Researcher: The surface this nanobody covers on CheX, a chemotaxis protein from Breoghania, consists of the N-terminal strand, a neighbouring helix and the loops around them.

The target sequence is: MLIINLPEHLDIEAASDLKATLTAEDGGDRAVCVNAQQVSRVGTACIQVLLSAGRSLSTEGRTFTINAPSPAFLAACADLGLVEELQRWSTD

The starting nanobody is: EVQLVESGGGLVEAGGSLRLSCVASGLIFSRRDMAWFRQVPGQEREFVSHISSNGGSTYYADSVKGRFTISRDNAKNAMYLQMNELKPDDTAVYYCAALHFSVNDIEEEKYYKFWGQGTQVTVSS

This is the structural model for those sequences.
């Protein structure tokens, strides 16, 4: 299982790095778990990267989980109208 | 433009010591986990050591554990590898690398976004 630890601040640079890390898993066979407990600020770009990854992994039949999303992470998803998509991959 | 520049390589007799340096520019160094890899021509890159972004966690390949020490100085945007008790098998080009994002698979070269050009270390018997 690949574990990705999100930092406190998810800006545009973090979105680029997150996309690169998830793209390195393309064609693999491992589950991906994203730990979001430390997030205090998250931009739209990072959320879009996570959504794209979740859809891609689902297409490959692989597990994608967002673990322990912080209140700030949940609020940002809610502001974007993405609560149902988040619930699909959330364990909490 | 991100650049990682290694230095400190050279020729040394077996049992000797070298200290490698990697100076980074064009990135927020204090936010990046860093690593050393090495490569013998014709072989795949081999993981050597990893250090967390704040320097609080270090990890070593079994082949170098106890002989090599990784460190960093975030104020100088620099990472170091102190190599003691060098063996001919340590002969390689040594690369510094910066991780894409914090992951548990720190030994896999595919998770490293930025790489230096390498510095040659040659250990004579």

How does the nanobody sit there?

Modeller: Its CDR3 loop runs along the target's strand, around L2 to N5, and reaches across the helix, which spans E13 to E25. CDR1 meets the start of that helix. Numbering is sequential along each chain, with no antibody scheme. Every structure and binding outcome here is predicted rather than measured.

Researcher: Taking that design as the parent sequence, what does N104→T in the binder's CDR3 do?

Modeller: It is predicted to impair binding severely. N104 hydrogen-bonds to the backbone of the target's M1 and I3, pairs its own backbone with I3 and packs against that residue. With threonine, no reliable binding pose emerges. Its short, branched side chain probably cannot stand in for the asparagine amide.

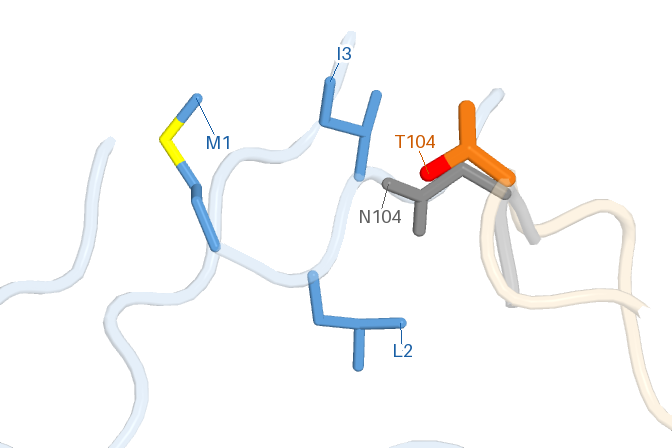
N104→T beside the target's M1, L2 and I3, with the old side chain in gray, the new one in orange and target residues in blue. In every panel, a dashed line is a polar contact in that particular model; a bond that most other predictions lack is treated as absent in the text.

Researcher: And N104→F at the same position?

Modeller: This variant underperforms heavily in silico, and its placement on the target is uncertain. Phenylalanine offers more surface for packing on I3, but its ring cannot replace the amide's hydrogen bonds to the target backbone.

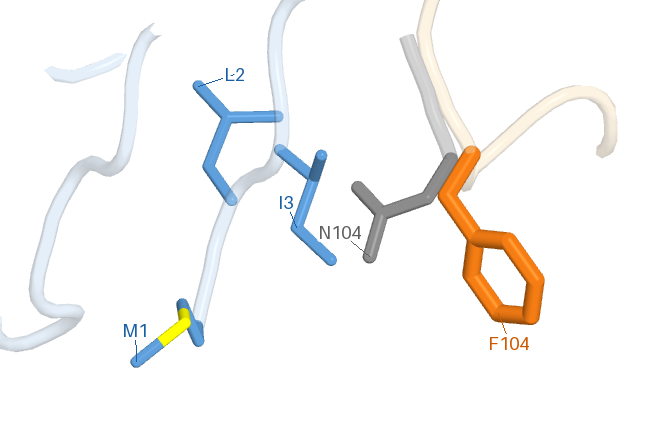
N104→F with the target's M1, L2 and I3.

Researcher: What about F101→E, also in CDR3?

Modeller: Predicted binding is greatly impaired. F101 lies between the target's strand and helix, touching I4, L6, P7, A14, D17, L18 and T21. The glutamate variant has no dependable pose. A charge is likely costly in this mostly nonpolar groove, especially a negative one near D17.

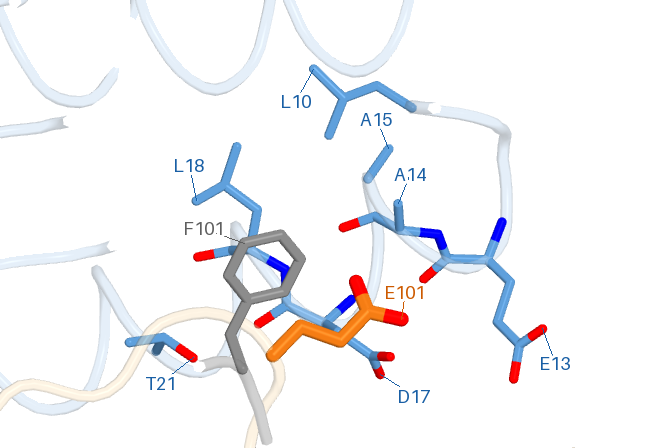
F101→E, overlaid on the earlier design's pose, with target residues including A14, D17, L18 and T21.

Researcher: How does N104→G fare?

Modeller: It underperforms by a wide margin in silico, with no convincing pose. Glycine could in principle still pair its backbone with the target's I3, but it has no side chain for hydrogen bonding or packing. It may also loosen the loop.

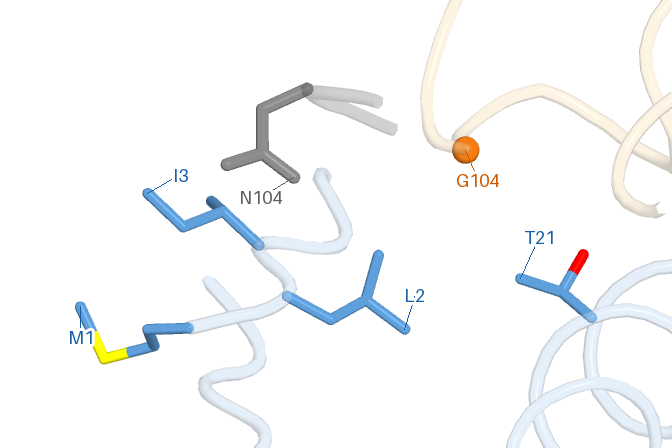
N104→G, overlaid on the earlier design's pose, near the target's M1, L2, I3 and T21.

Researcher: What happens with S102→N + N104→S + K110→D + Y111→L?

Modeller: Together they are predicted to impair binding sharply. In the parent sequence, S102 pairs its backbone with the target's N5, and K110 sits near the like-charged R30. Y111 packs on L2 and A24 and hydrogen-bonds to E25 and R30. The variant cannot be placed with confidence. Losing N104 is a plausible cause, given the single mutations there, but the effects cannot be separated.

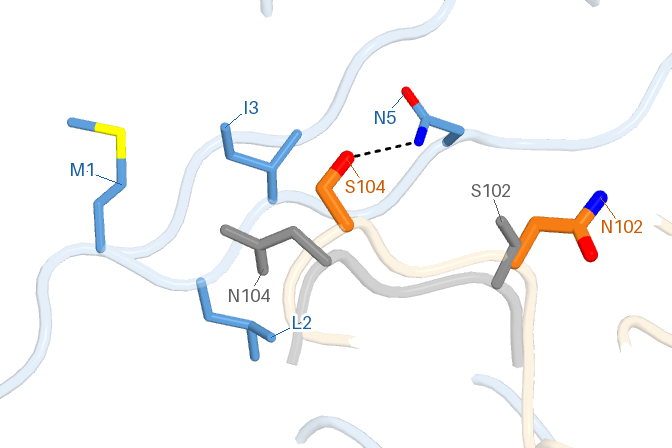
N104→S and S102→N with the target's M1, L2, I3 and N5.

Researcher: And H100→G + F101→V + S102→Y + V103→F?

Modeller: That variant underperforms greatly in silico and has no trustworthy pose. It rewrites a continuous stretch of CDR3, including H100, which rests on the target's A20, and V103, which rests on L2. Shrinking two side chains while enlarging the next two may spoil the fit across helix and strand, though no single mutation can be blamed.

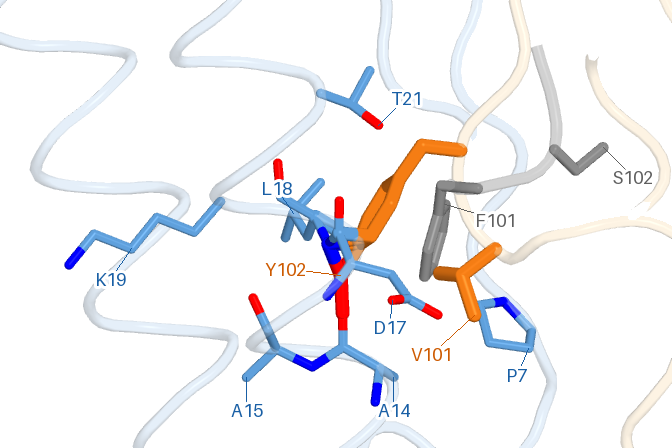
F101→V and S102→Y with target residues including P7, A14, D17, L18 and T21.

Researcher: What does F101→I do alone?

Modeller: It is predicted to improve binding greatly, and this variant becomes the parent sequence. Isoleucine keeps the packing on the target's I4, P7, L18 and T21 while giving up L6, A14 and D17. The binder's V103 now reaches I4 as well. I infer that a compact hydrophobic side chain lets the loop settle better along the strand, so fit may matter more than how much of the groove is touched.

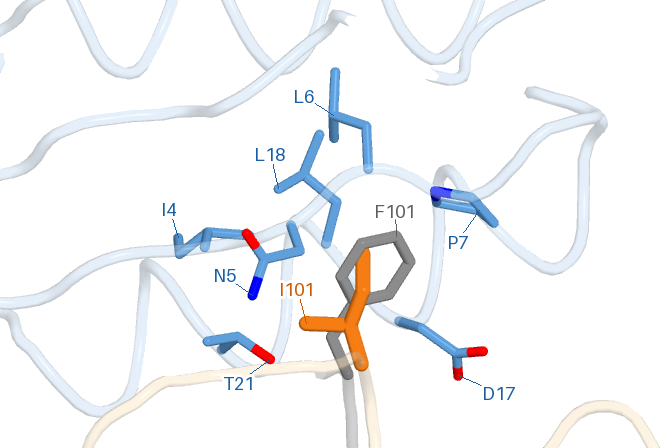
F101→I with target residues including I4, P7, L18 and T21.

Researcher: With I101 in place, how about K110→M?

Modeller: The variant underperforms in silico. In the current parent sequence, K110 packs on the target's A24 and forms a salt bridge with E25, although it is still near R30. Methionine removes that possible repulsion, but it loses the salt bridge and only grazes A24. The lysine apparently contributes more than it costs.

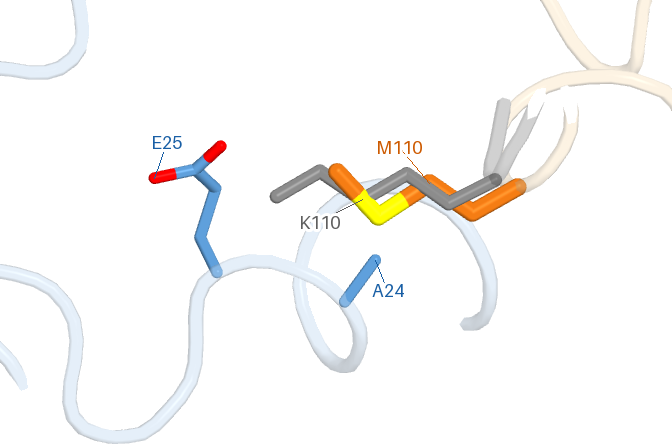
K110→M beside the target's A24 and E25.

Researcher: And K113→R, near the end of CDR3?

Modeller: Binding is predicted to be impaired. Arginine keeps the lysine's salt bridge with the target's D17 and adds a hydrogen bond to S16. The binder's H100 also gains a hydrogen bond to T21, and N104 gains packing on L2. These contacts do not explain the decline.

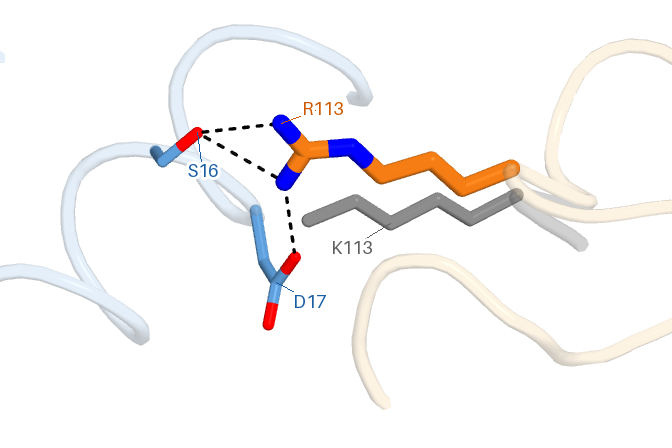
K113→R with the target's S16 and D17.

Researcher: What comes of V103→P?

Modeller: It is predicted to impair binding drastically, leaving no well-defined pose. V103 packs on the target's L2 and I4, and lies between the binder residues whose backbones pair with N5 and I3. Proline restricts the backbone and lacks an amide hydrogen, so it probably disturbs this strand-like stretch.

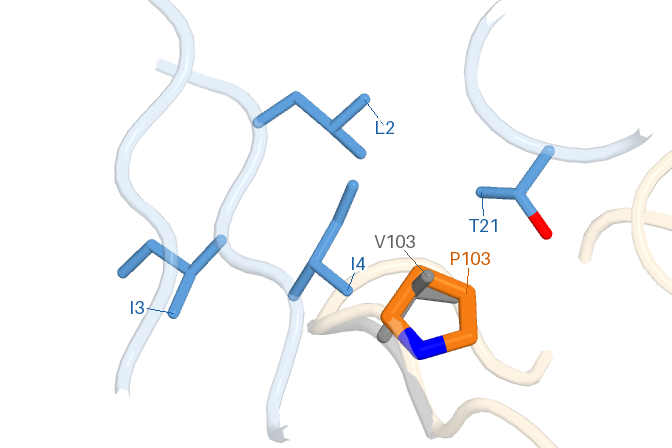
V103→P with the target's L2, I3, I4 and T21.

Researcher: How does Y111→F compare?

Modeller: It outperforms the parent sequence in silico and takes its place. The ring still packs on the target's L2, T21 and A24, while the hydrogen bonds to E25 and R30 disappear with the hydroxyl. Those bonds may not repay the cost of taking the polar groups away from water. Nonpolar packing seems to be this position's useful contribution.

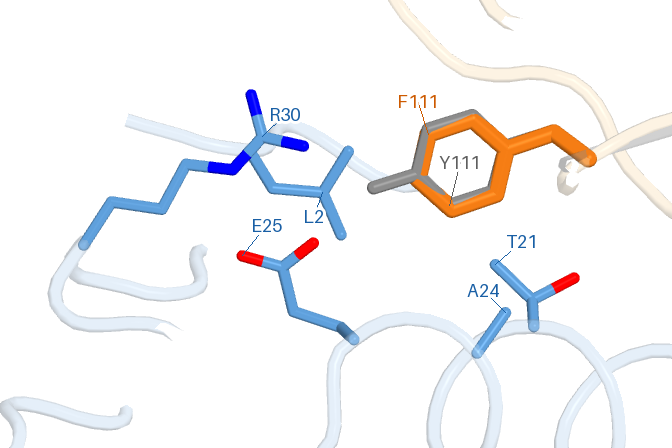
Y111→F with the target's L2, T21, A24, E25 and R30.

Researcher: Building on I101 and F111, what about L99→P + H100→Y + S102→N + V103→T?

Modeller: This set is predicted to improve binding, and all four mutations are carried forward. Y100 keeps the histidine's packing on the target's A20 and extends it to D17. N102 retains the backbone pairing with N5 but loses a further hydrogen bond that serine makes to it. T103 stays on I4 and leaves L2. Position 99 has no lasting target contact either way, so any effect of proline may come through loop shape.

Elsewhere, the binder's I101 gains D17 and loses I4. In CDR1, R31 gains a salt bridge with E8, while R32 loses its bridges with E13 and D17. The improvement belongs to the set, since no variant isolates any member.

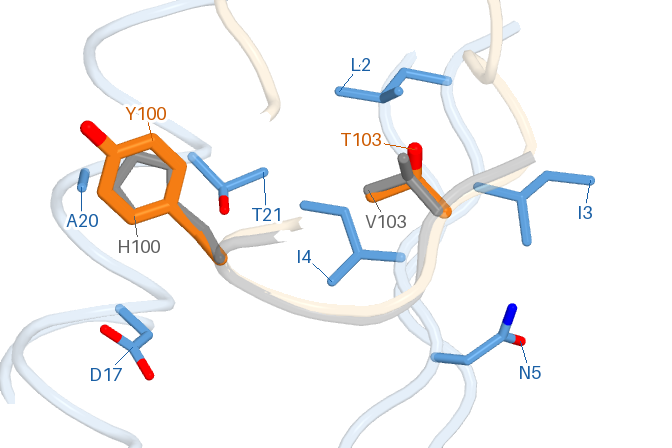
V103→T and H100→Y with target residues including L2, I4, D17 and A20.

Researcher: On that parent sequence, what does K113→Y do?

Modeller: It underperforms severely in silico. K113 packs against the target's D17 and forms a salt bridge with it, whereas tyrosine makes no persistent target contact. The binder's T103 and F111 gain packing on L2, and K110 comes near the like-charged R30. Losing the partner for D17 probably matters, though the arginine result shows that charge is not the whole explanation.

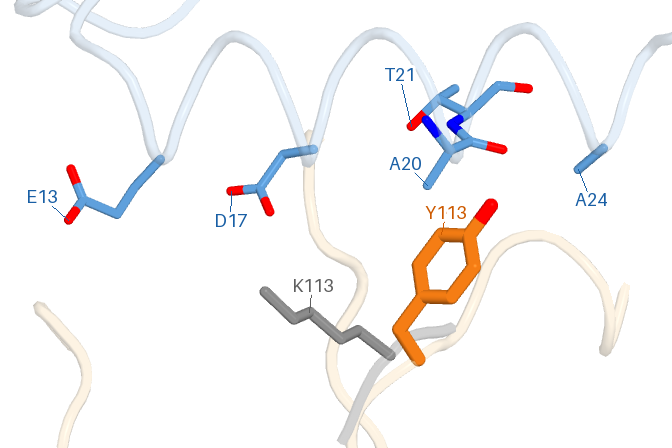
K113→Y with target residues including E13, D17 and A20.

Researcher: And F111→L?

Modeller: Predicted binding is essentially unchanged, so the parent sequence keeps F111. Leucine holds on to the target's T21 but not A24. Meanwhile the binder's I101 gains I4, L6 and T21 and loses D17, which may compensate. An aromatic ring appears dispensable at 111 when another hydrophobic side chain replaces it.

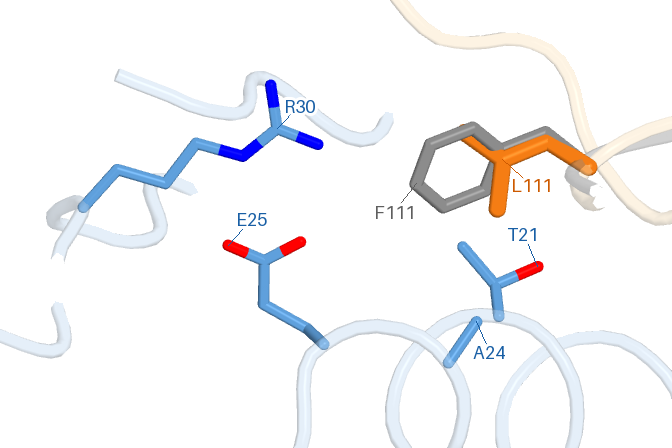
F111→L with the target's T21, A24, E25 and R30.

Researcher: What about I101→L + N102→K + N104→L + F111→Y?

Modeller: The combination is predicted to impair binding heavily. L101 adds the target's I4 and P7 to the packing on D17 and L18. K102 keeps the backbone pairing with N5 and packs against it, and Y111 regains L2 and the hydrogen bonds to E25 and R30. The binder's R32 recovers its salt bridge with E13 as R31 loses the one with E8, and D105 touches L2.

L104 still pairs with and packs on I3, but loses L2 and the amide's bonds to the M1 and I3 backbone. That loss and the return to tyrosine are both plausible contributors, judging by the earlier single mutations, but their shares are unknown.

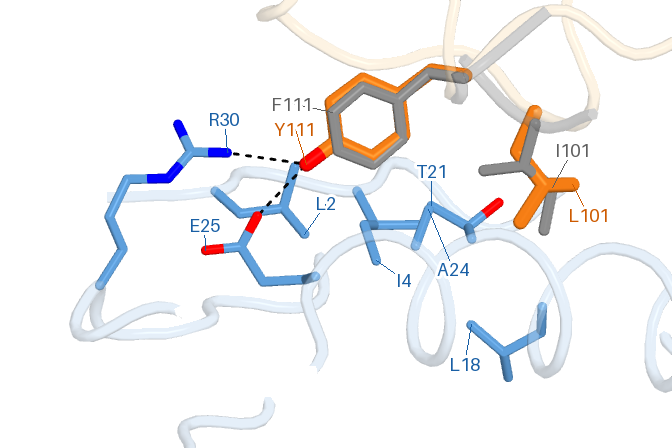
I101→L and F111→Y with target residues including I4, L18, T21, E25 and R30.

Researcher: How does Y100→L + N104→Y + K110→R + F111→R fare?

Modeller: It underperforms by a large margin in silico, and no credible pose is found. The mutations remove the ring resting on the target's D17 and A20, the amide bonded to its strand, and the lysine that now packs on A24 and hydrogen-bonds to its backbone. They also put a charge where F111 packs on T21 and A24. Any of these could contribute.

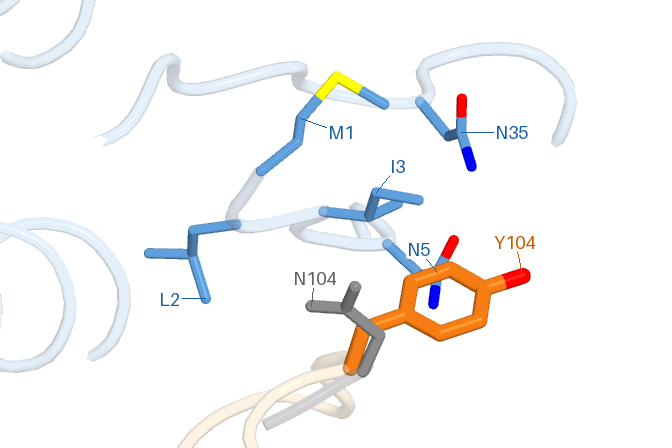
N104→Y, overlaid on the earlier design's pose, with target residues including M1, L2, I3 and N5.

Researcher: And N104→F in the current parent sequence?

Modeller: It is predicted to impair binding greatly here too, although this time a pose is available. F104 retains the backbone pairing and packing with the target's I3, but loses the side-chain hydrogen bonds to M1 and I3 and the packing on L2. The binder's I101 trades D17 for I4 and T21. This suggests that backbone pairing and nonpolar bulk cannot make up for the amide.

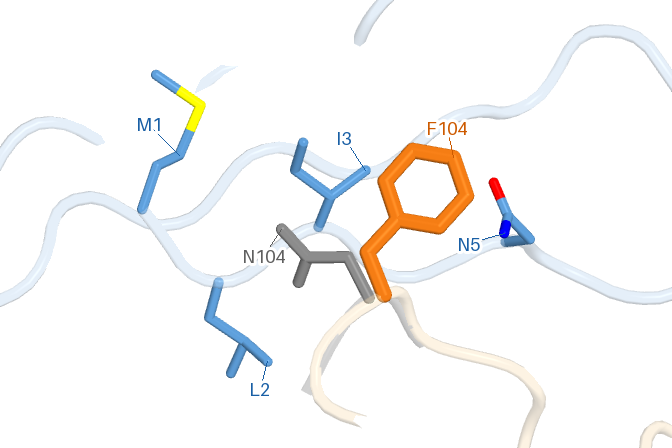
N104→F with the target's M1, L2, I3 and N5.

Researcher: Which design is best overall?

Modeller: The one carrying L99→P + H100→Y + F101→I + S102→N + V103→T + Y111→F. It far outperforms the starting nanobody in silico, and its interface is predicted with confidence.

Its sequence is: EVQLVESGGGLVEAGGSLRLSCVASGLIFSRRDMAWFRQVPGQEREFVSHISSNGGSTYYADSVKGRFTISRDNAKNAMYLQMNELKPDDTAVYYCAAPYINTNDIEEEKFYKFWGQGTQVTVSS

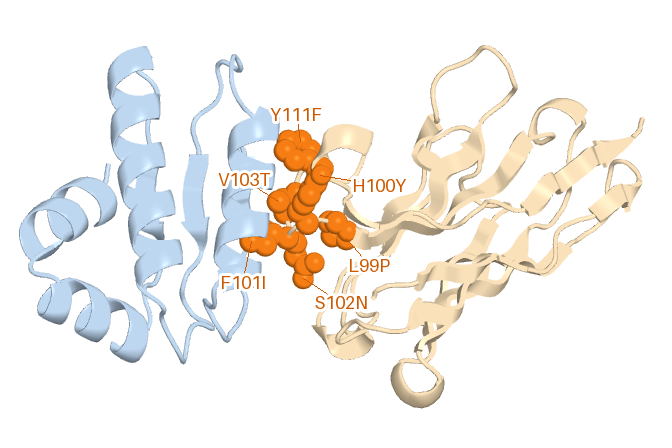
The whole final complex, with the target in pale blue, the binder in pale orange and side chains that differ from the start as orange spheres.

Researcher: What does this target want from a binder?

Modeller: The predictions favor a CDR3 that pairs with the target's N-terminal strand through binder positions 102 and 104. Asparagine is preferred at 104, where it also bonds to the backbone of M1 and I3, and every variant replacing it underperforms heavily. Between them, valine or threonine at 103 packs on I4.

Along the helix, they favor isoleucine at 101 against L18, and phenylalanine or leucine at 111 against T21. Lysine suits 110, beside A24, and 113, opposite D17. The best design also has Y100 on D17 and A20, R31 paired with E8, and D105 paired with R30, though none of these is tested alone.

The predictions argue against a negative charge at 101, proline at 103, the tyrosine hydroxyl at 111, methionine at 110, and arginine or tyrosine at 113. Overall they favor well-fitted nonpolar packing beside an intact set of hydrogen bonds to the strand, and extra contacts alone do not bring better predicted binding.